Q: The target is aspartate 1-decarboxylase from Actinomycetes, with this sequence: MEVMRPMIQGKIHRARVTGADLHYVGSVTIDEDLLDAANIVEGQRVDIADIDNGKRLSTYTIAGPRGSGVVQLNGAAAHLVSVDDLVIIMAYCQVPESQVRGWKPAVAFVDEHNRIIETGDSAGRVPEESERARELGLKSAGKP

The starting design is a 68-residue minibinder: QHKVEGFALISPAEQRETLARLIRRFANAEDDYLNATGGERDRREKLAAVIDIGEFIRVVADYMRANQ

The predicted pose of the binder on its target:
Amino acid sequence: MEVMRPMIQGKIHRARVTGADLHYVGSVTIDEDLLDAANIVEGQRVDIADIDNGKRLSTYTIAGPRGSGVVQLNGAAAHLVSVDDLVIIMAYCQVPESQVRGWKPAVAFVDEHNRIIETGDSAGRVPEESERARELGLKSAGKP
Amino acid sequence: QHKVEGFALISPAEQRETLARLIRRFANAEDDYLNATGGERDRREKLAAVIDIGEFIRVVADYMRANQ
């Protein structure tokens, strides 16, 4: 049996939390345009790292209205974030060892309104040629 | 409890922006505490927010120093 490795499959980088609703089932509602850009489907498990408070959680996605920019934490997850926090939303998948070399995740970079400004295929790299990414101070985190 | 995990996943420029955001949030939390009108419980909750933000600022500043 071939070894399977957990690999980042999709990522939404520095999205802004637009809502936190304690009176809903535990989940995260995300603008479906963002889900599509990160190759994440409704119901998929995601990890959310909150840049502004240092907390991390896992939950599942609900598709929100396209173009809305919605990123809303629901239920118990709403206790871990504040509206306007910046978060990293990540989905992992299992990749066969034979496909790990050269694996490319779907990465979405967004502005302050959660509008897609760039997409990429490197887990830690921001497109340095992007004038918009440069204006927002986005830089690549990873190395070769 | 504060961890640098998400903070460590962003670029140095993004880290500096985050620190600036945290400092602004700290100042706002201090204003909320100093202007609190909702009684003893309200004041304690606002003070707790000031302390919580301040602790995270220290954590990220220590991380940045260690990695500069």

How does it sit on the target?

A: The binder's first helix runs past target residues Asn53 and Gly54, pairing Glu5 with the target's Arg56 and resting Leu9 on Ile88 and Met90. In the following loop, Ile10 lies against the target's Arg14 and Ile51. From the second helix, Glu14 and Glu17 form salt bridges with target Arg14, while Arg21 and Arg25 reach the acidic patch around Asp52 and Asp85. Phe56, on the third helix, covers the target loop from Asp52 to Gly54. All structures and effects here are computed, not measured, with each effect coming from a comparison of predicted interfaces.

Q: What does p.Arg21Leu do in the second helix?

A: The modelled interface deteriorates. Arginine forms a salt bridge with target Asp52, hydrogen-bonds to the Asp84 backbone and leans on Leu86, whereas leucine only rests against Asp52. A new salt bridge appears elsewhere, but the binder's His2, Leu9 and Ile10 also shed contacts. This acidic patch seems to favor a long, positive side chain.

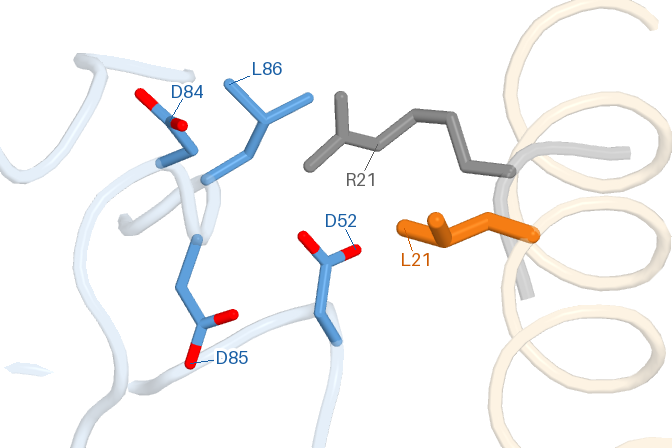
The p.Arg21Leu replacement near target Asp52, Asp84, Asp85 and Leu86, with the old side chain gray, the new one orange and target residues blue. In every panel, a dashed line is a polar contact in that particular model; the description keeps to bonds found in a majority of the models.

Q: And p.Lys3Glu, near the binder's N-terminus?

A: It ranks about level with the starting design, which stays in place. Either residue hydrogen-bonds to target Gly54 from backbone to backbone, which may be why reversing the charge matters so little.

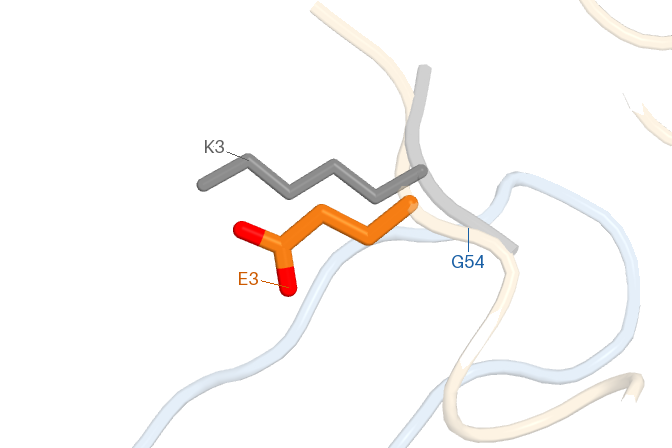
The p.Lys3Glu replacement beside target Gly54.

Q: How does p.Glu30Arg/p.Phe56Tyr fare?

A: It is a better predicted binder and becomes the best design so far, so both replacements are carried forward. Position 30, in the second helix, has no lasting target contact with either residue. Tyr56 still covers target Asp52, Asn53 and Gly54, and adds contact with Ile51 and hydrogen bonds to the Ile51 and Gly54 backbones. A hydroxyl suits such exposed backbone, making tyrosine the likelier contributor, though the pair is not separated.

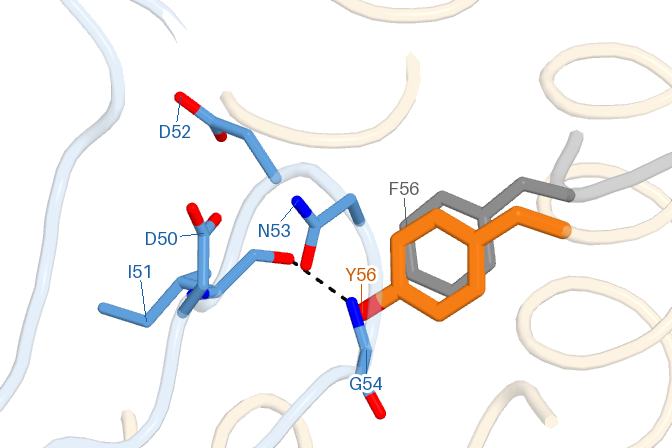
The p.Phe56Tyr replacement against the target stretch from Asp50 to Gly54.

Q: What about p.Phe7Tyr/p.Tyr56Arg, in the first and third helices?

A: It ranks far lower than the best design so far. Phe7 only grazes target Ile51, while Tyr7 lies along Ile51, Asn53 and Gly54 and bonds to the loop's backbone. Arg56 keeps contact with Asn53 but trades tyrosine's backbone bonds for a hydrogen bond to Ser82 and a salt bridge with Asp85. The first helix's contacts also rearrange. The new polar contacts apparently fail to compensate, though neither replacement can be blamed alone.

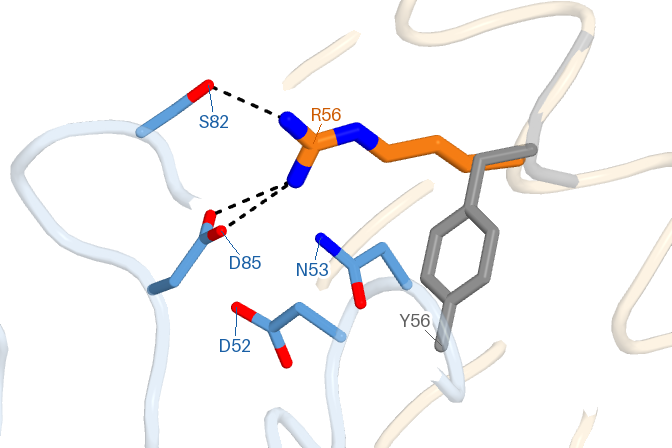
The p.Tyr56Arg replacement near target Asp52, Asn53, Ser82 and Asp85, with the old binder laid onto the new pose.

Q: What happens with p.Ile10Phe/p.Tyr56Phe?

A: It is a much poorer predicted binder, with no reliable placement on the target. In the best design so far, Ile10 nestles against target His13, Arg14 and Ile51. Since the starting design docks with Phe56, suspicion falls on the bulky ring at position 10, although removing the hydroxyl at 56 may contribute.

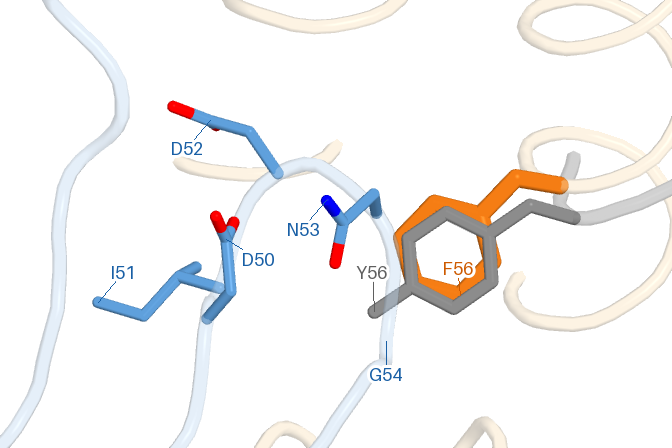
The p.Tyr56Phe replacement beside target residues Asp50 through Gly54.

Q: And p.Ile10Ala, a smaller residue in that loop?

A: This is expected to hurt badly, and the prediction cannot settle on a binding pose. Alanine is probably too short to fill the space isoleucine occupies among target His13, Arg14 and Ile51.

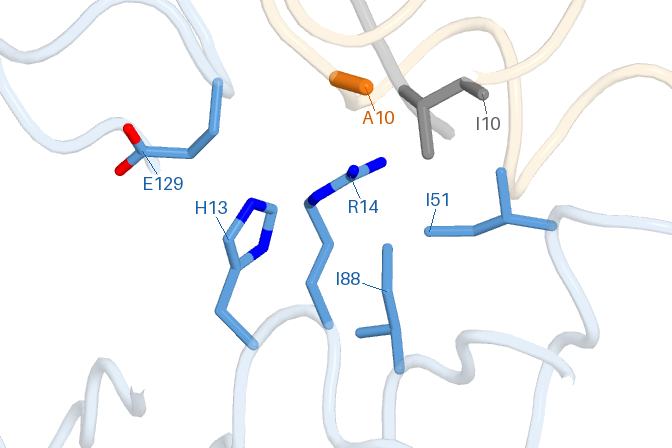
The p.Ile10Ala replacement among target His13, Arg14, Ile51 and Ile88.

Q: How does p.His2Glu/p.Tyr56Gln compare?

A: The modelled interface deteriorates sharply. His2 hydrogen-bonds to the target's Asn53 backbone, whereas Glu2 just brushes Gly54. Gln56 still meets Asp52 and Asn53, but lacks tyrosine's hold on Ile51 and Gly54. The binder's Lys3 and Arg25 lose contacts too. The grip on the target loop looks looser, but this design cannot apportion the loss.

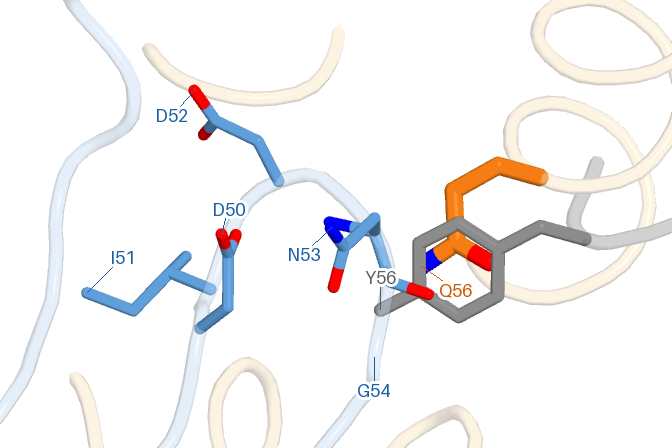
The p.Tyr56Gln replacement facing the target's Asp50 to Gly54 segment.

Q: What comes of p.Lys3Asn/p.Tyr56Arg?

A: The pair is predicted to impair binding. Asn3 still bonds to the target's Gly54 backbone. Arg56 now hydrogen-bonds to the Ile51 and Asp52 backbones, but lies against only Asp52 and Asn53, and the binder's Leu22 loses touch with Asp52. Backbone bonds may not substitute for a ring's broad coverage, though the asparagine could share responsibility.

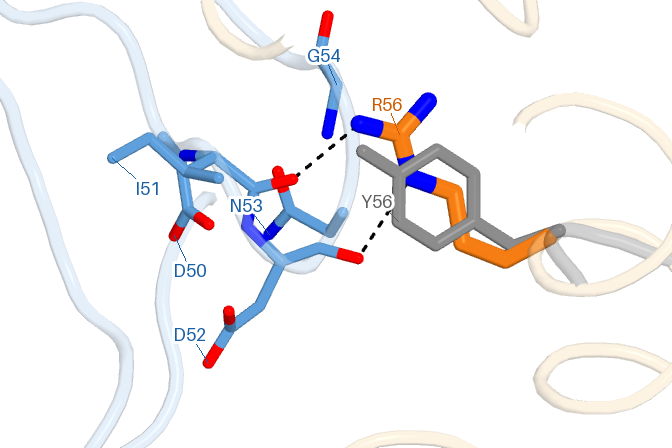
The p.Tyr56Arg replacement by target Asp50 through Gly54, with the old binder superimposed on the new pose.

Q: Back in the second helix, what does p.Arg25Leu do?

A: It ranks lower. Arg25 lies against target Asp52 and forms salt bridges with Asp52 and Asp85, while leucine finds no stable contact. The binder's Arg21 also comes away from Leu86. As at position 21, length and positive charge appear to suit these aspartates.

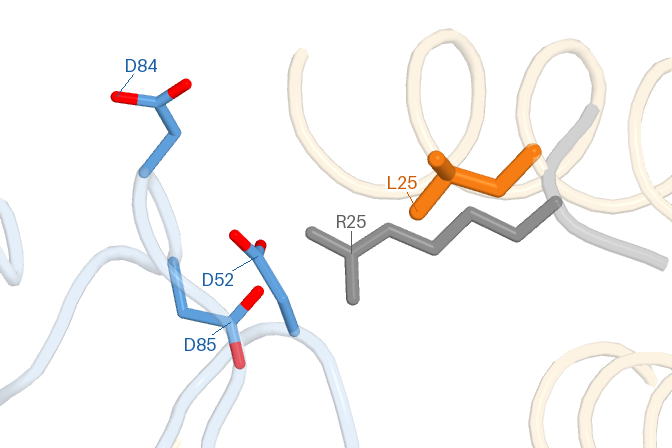
The p.Arg25Leu replacement opposite target Asp52, Asp84 and Asp85.

Q: And p.His2Thr?

A: The modelled interface is essentially unchanged, and the replacement is not kept. Threonine gives up histidine's bond to the target's Asn53 backbone and only skims Gly54, suggesting that this bond is dispensable.

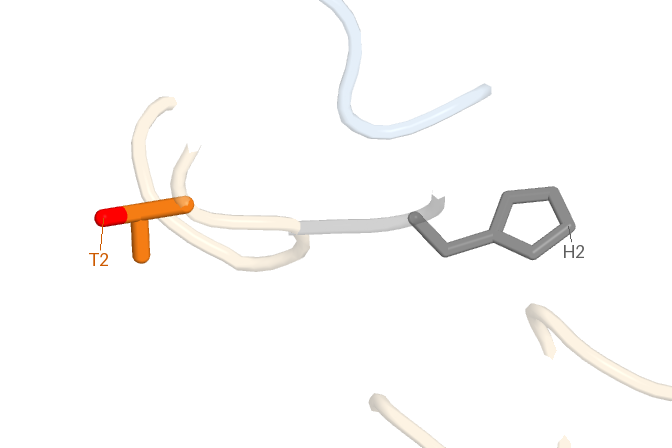
The p.His2Thr replacement, with the old binder laid onto the new pose and no target residue near enough to draw.

Q: What is the effect of p.Glu17Arg, in the second helix?

A: It is predicted to impair binding severely. The salt bridge with target Arg14 gives way to positive charges in close proximity. The binder's His2, Arg21 and Tyr56 also lose hydrogen bonds to target backbone, so the likely repulsion seems to unsettle distant parts of the interface.

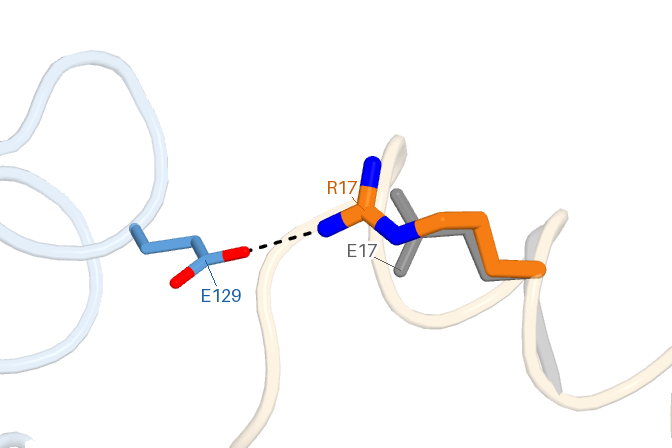
The p.Glu17Arg replacement with target Glu129.

Q: What about p.Tyr56Gln by itself?

A: The design ranks far lower. Glutamine scarcely reaches target Asp52 and Asn53, and tyrosine's bonds to the Ile51 and Gly54 backbones vanish, along with contacts from the binder's His2 and Arg25. This replacement alone could therefore account for the earlier drop alongside p.His2Glu. A flexible amide appears to be a poor stand-in for the ring.

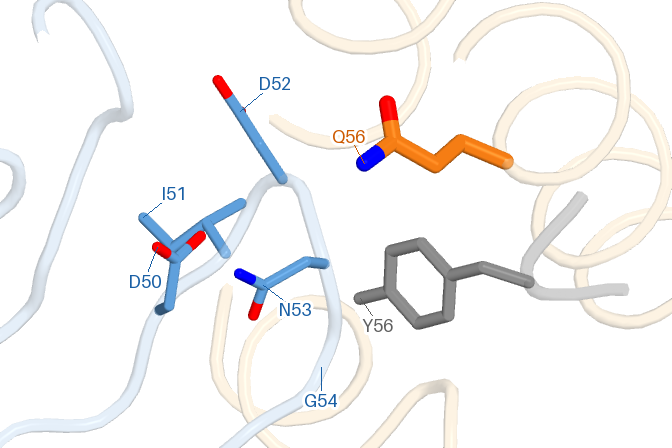
The lone p.Tyr56Gln replacement next to target Asp50 through Gly54.

Q: How does p.Glu5Arg/p.Gly6Ala do in the first helix?

A: It is a poorer predicted binder. Ala6 settles against target Ala49 and Ile51, which glycine hardly reaches. However, Arg5 has no steady partner, whereas Glu5 forms a salt bridge with target Arg56, and the binder's His2 and Lys3 lose their hydrogen bonds. The charge reversal is a plausible cause, but alanine's own effect remains unknown.

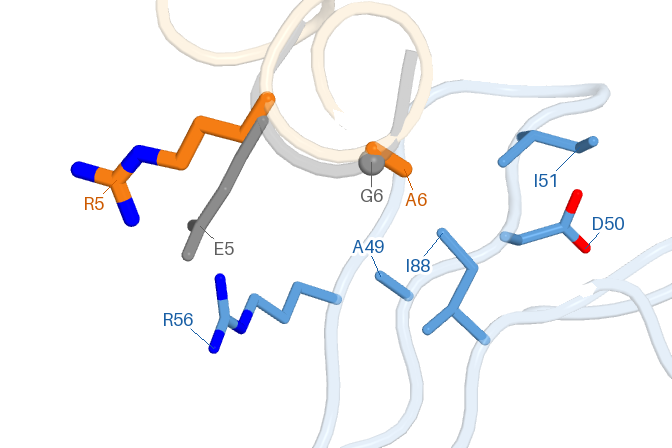
The p.Glu5Arg/p.Gly6Ala replacements near target Ala49, Ile51, Arg56 and Ile88.

Q: And p.Phe7Met, in the same helix?

A: The modelled interface improves, and this becomes the best design so far. Methionine sits against target Ile51, which phenylalanine only grazes, although the binder's Thr18 loses its contact with that residue. A flexible, nonpolar chain probably fits this hydrophobic spot more easily than a rigid ring.

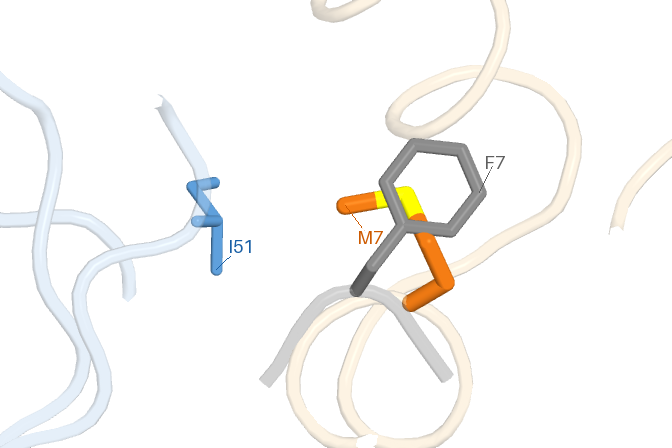
The p.Phe7Met replacement beside target Ile51.

Q: With Met7 in place, what does p.Ile10Tyr do?

A: It is expected to hurt greatly, leaving no trustworthy pose. Isoleucine fits against target Arg14 and Ile51, where tyrosine may simply be too large. Together with the alanine and phenylalanine designs, this suggests a site with a narrow size preference.

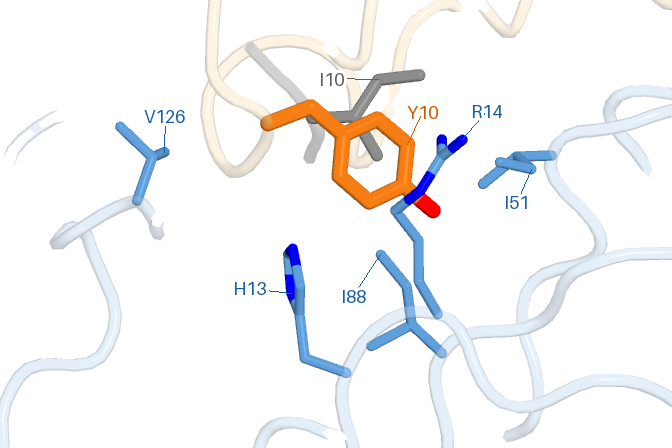
The p.Ile10Tyr replacement amid target His13, Arg14, Ile51, Ile88 and Val126.

Q: What about p.Glu14Arg/p.Tyr56Glu?

A: It ranks far lower, and its position on the target is uncertain. The binder's Glu14 normally hydrogen-bonds to target His13 and forms a salt bridge with target Arg14, so arginine would face a like charge. Glutamate at 56 would remove the ring and bring negative charge near target Asp52. Either could be responsible.

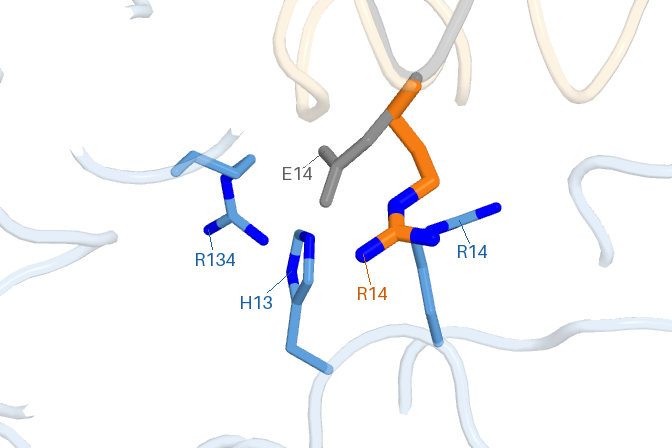
The p.Glu14Arg replacement near target His13, Arg14 and Arg134, with the variant laid onto the earlier design's pose.

Q: How does p.Leu9Phe/p.Glu14Gln fare?

A: This is a far poorer predicted binder. Phe9 keeps leucine's contact with target Ile88 and gains a backbone hydrogen bond to His13, but loses Met90. Gln14 still rests on target Arg14, without the salt bridge or the bond to His13, and the binder's Arg21 leaves Leu86. The missing charge may matter, but so may the bulkier ring.

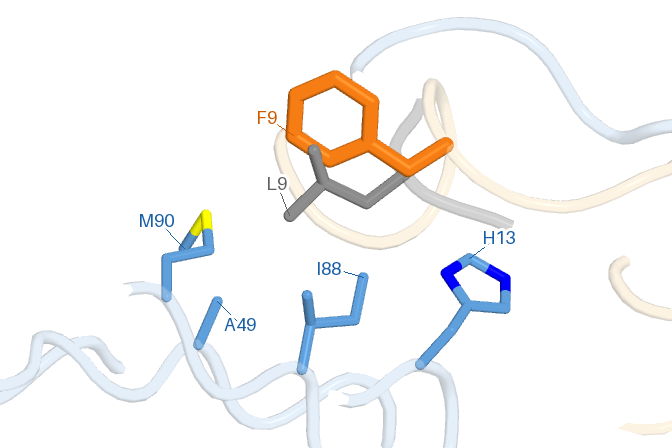
The p.Leu9Phe replacement near target His13, Ala49, Ile88 and Met90.

Q: And p.Ser11Thr, in the loop after the first helix?

A: The ranking stays about the same, so serine remains. It has no persistent target contact in the best design so far, and threonine only brushes target Val126, consistent with a position at the rim of the interface.

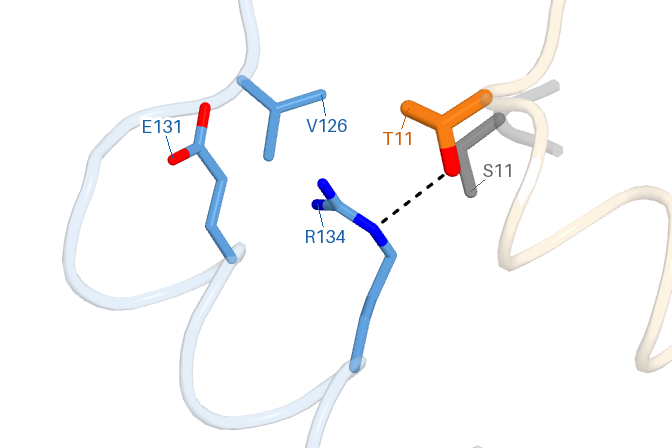
The p.Ser11Thr replacement near target Val126, Glu131 and Arg134.

Q: What does p.His2Glu/p.Lys3Arg do?

A: It is predicted to improve binding, and both replacements are kept. Glu2 gives up histidine's bond to the target's Asn53 backbone and only grazes Gly54. Arg3 takes over bonding to Asn53, in place of Lys3's backbone bond to Gly54. This exchange does not clearly explain the gain, and neither replacement can be credited alone.

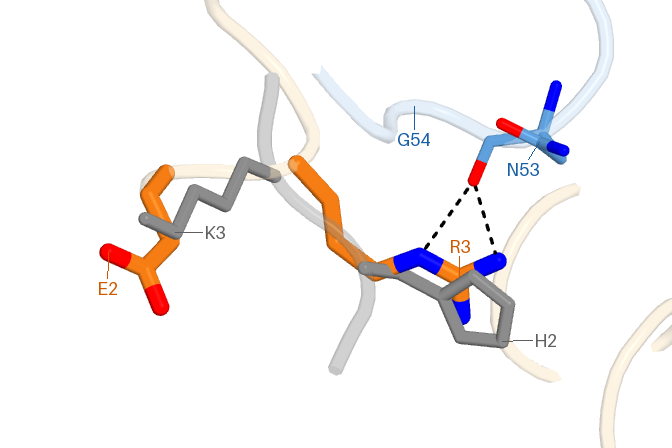
The p.His2Glu/p.Lys3Arg replacements beside target Asn53 and Gly54.

Q: Which design is best overall?

A: That last one, carrying p.His2Glu/p.Lys3Arg/p.Phe7Met/p.Glu30Arg/p.Phe56Tyr. It ranks far higher than the starting design and its interface is confidently predicted, though whether it really binds is unknown.

Its sequence is: QERVEGMALISPAEQRETLARLIRRFANARDDYLNATGGERDRREKLAAVIDIGEYIRVVADYMRANQ

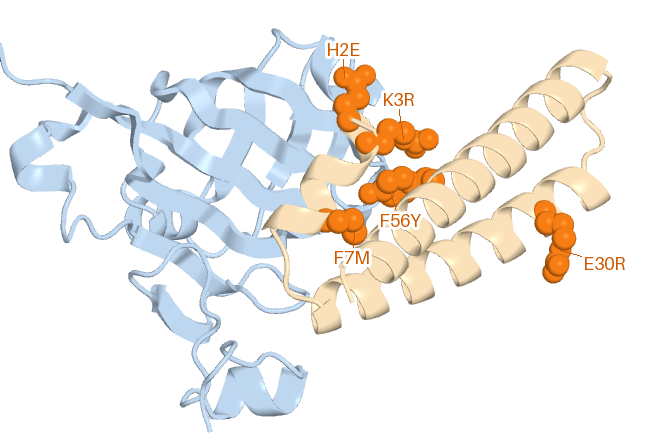
The final complex, with the target pale blue, the binder pale orange and side chains that differ from the start as orange spheres.

Q: What does this target want from a binder?

A: The predictions favor matched charges around a closely fitting nonpolar center. Acidic residues at binder positions 14 and 17 face target Arg14, while arginines at 21 and 25 serve the patch around Asp52 and Asp85. Between them, Met7 and Ile10 meet target Ile51, with Leu9 on Ile88 and Met90 and Leu22 against Asp52. Tyrosine at 56 covers the Ile51 to Gly54 loop and bonds to its backbone. Positions 2, 3 and 11 appear more tolerant, with Glu2 and Arg3 favored together.

The predictions argue against positive charge facing target Arg14, leucine in place of the arginines at 21 or 25, a much smaller or aromatic residue at 10, and a flexible polar side chain in place of Tyr56.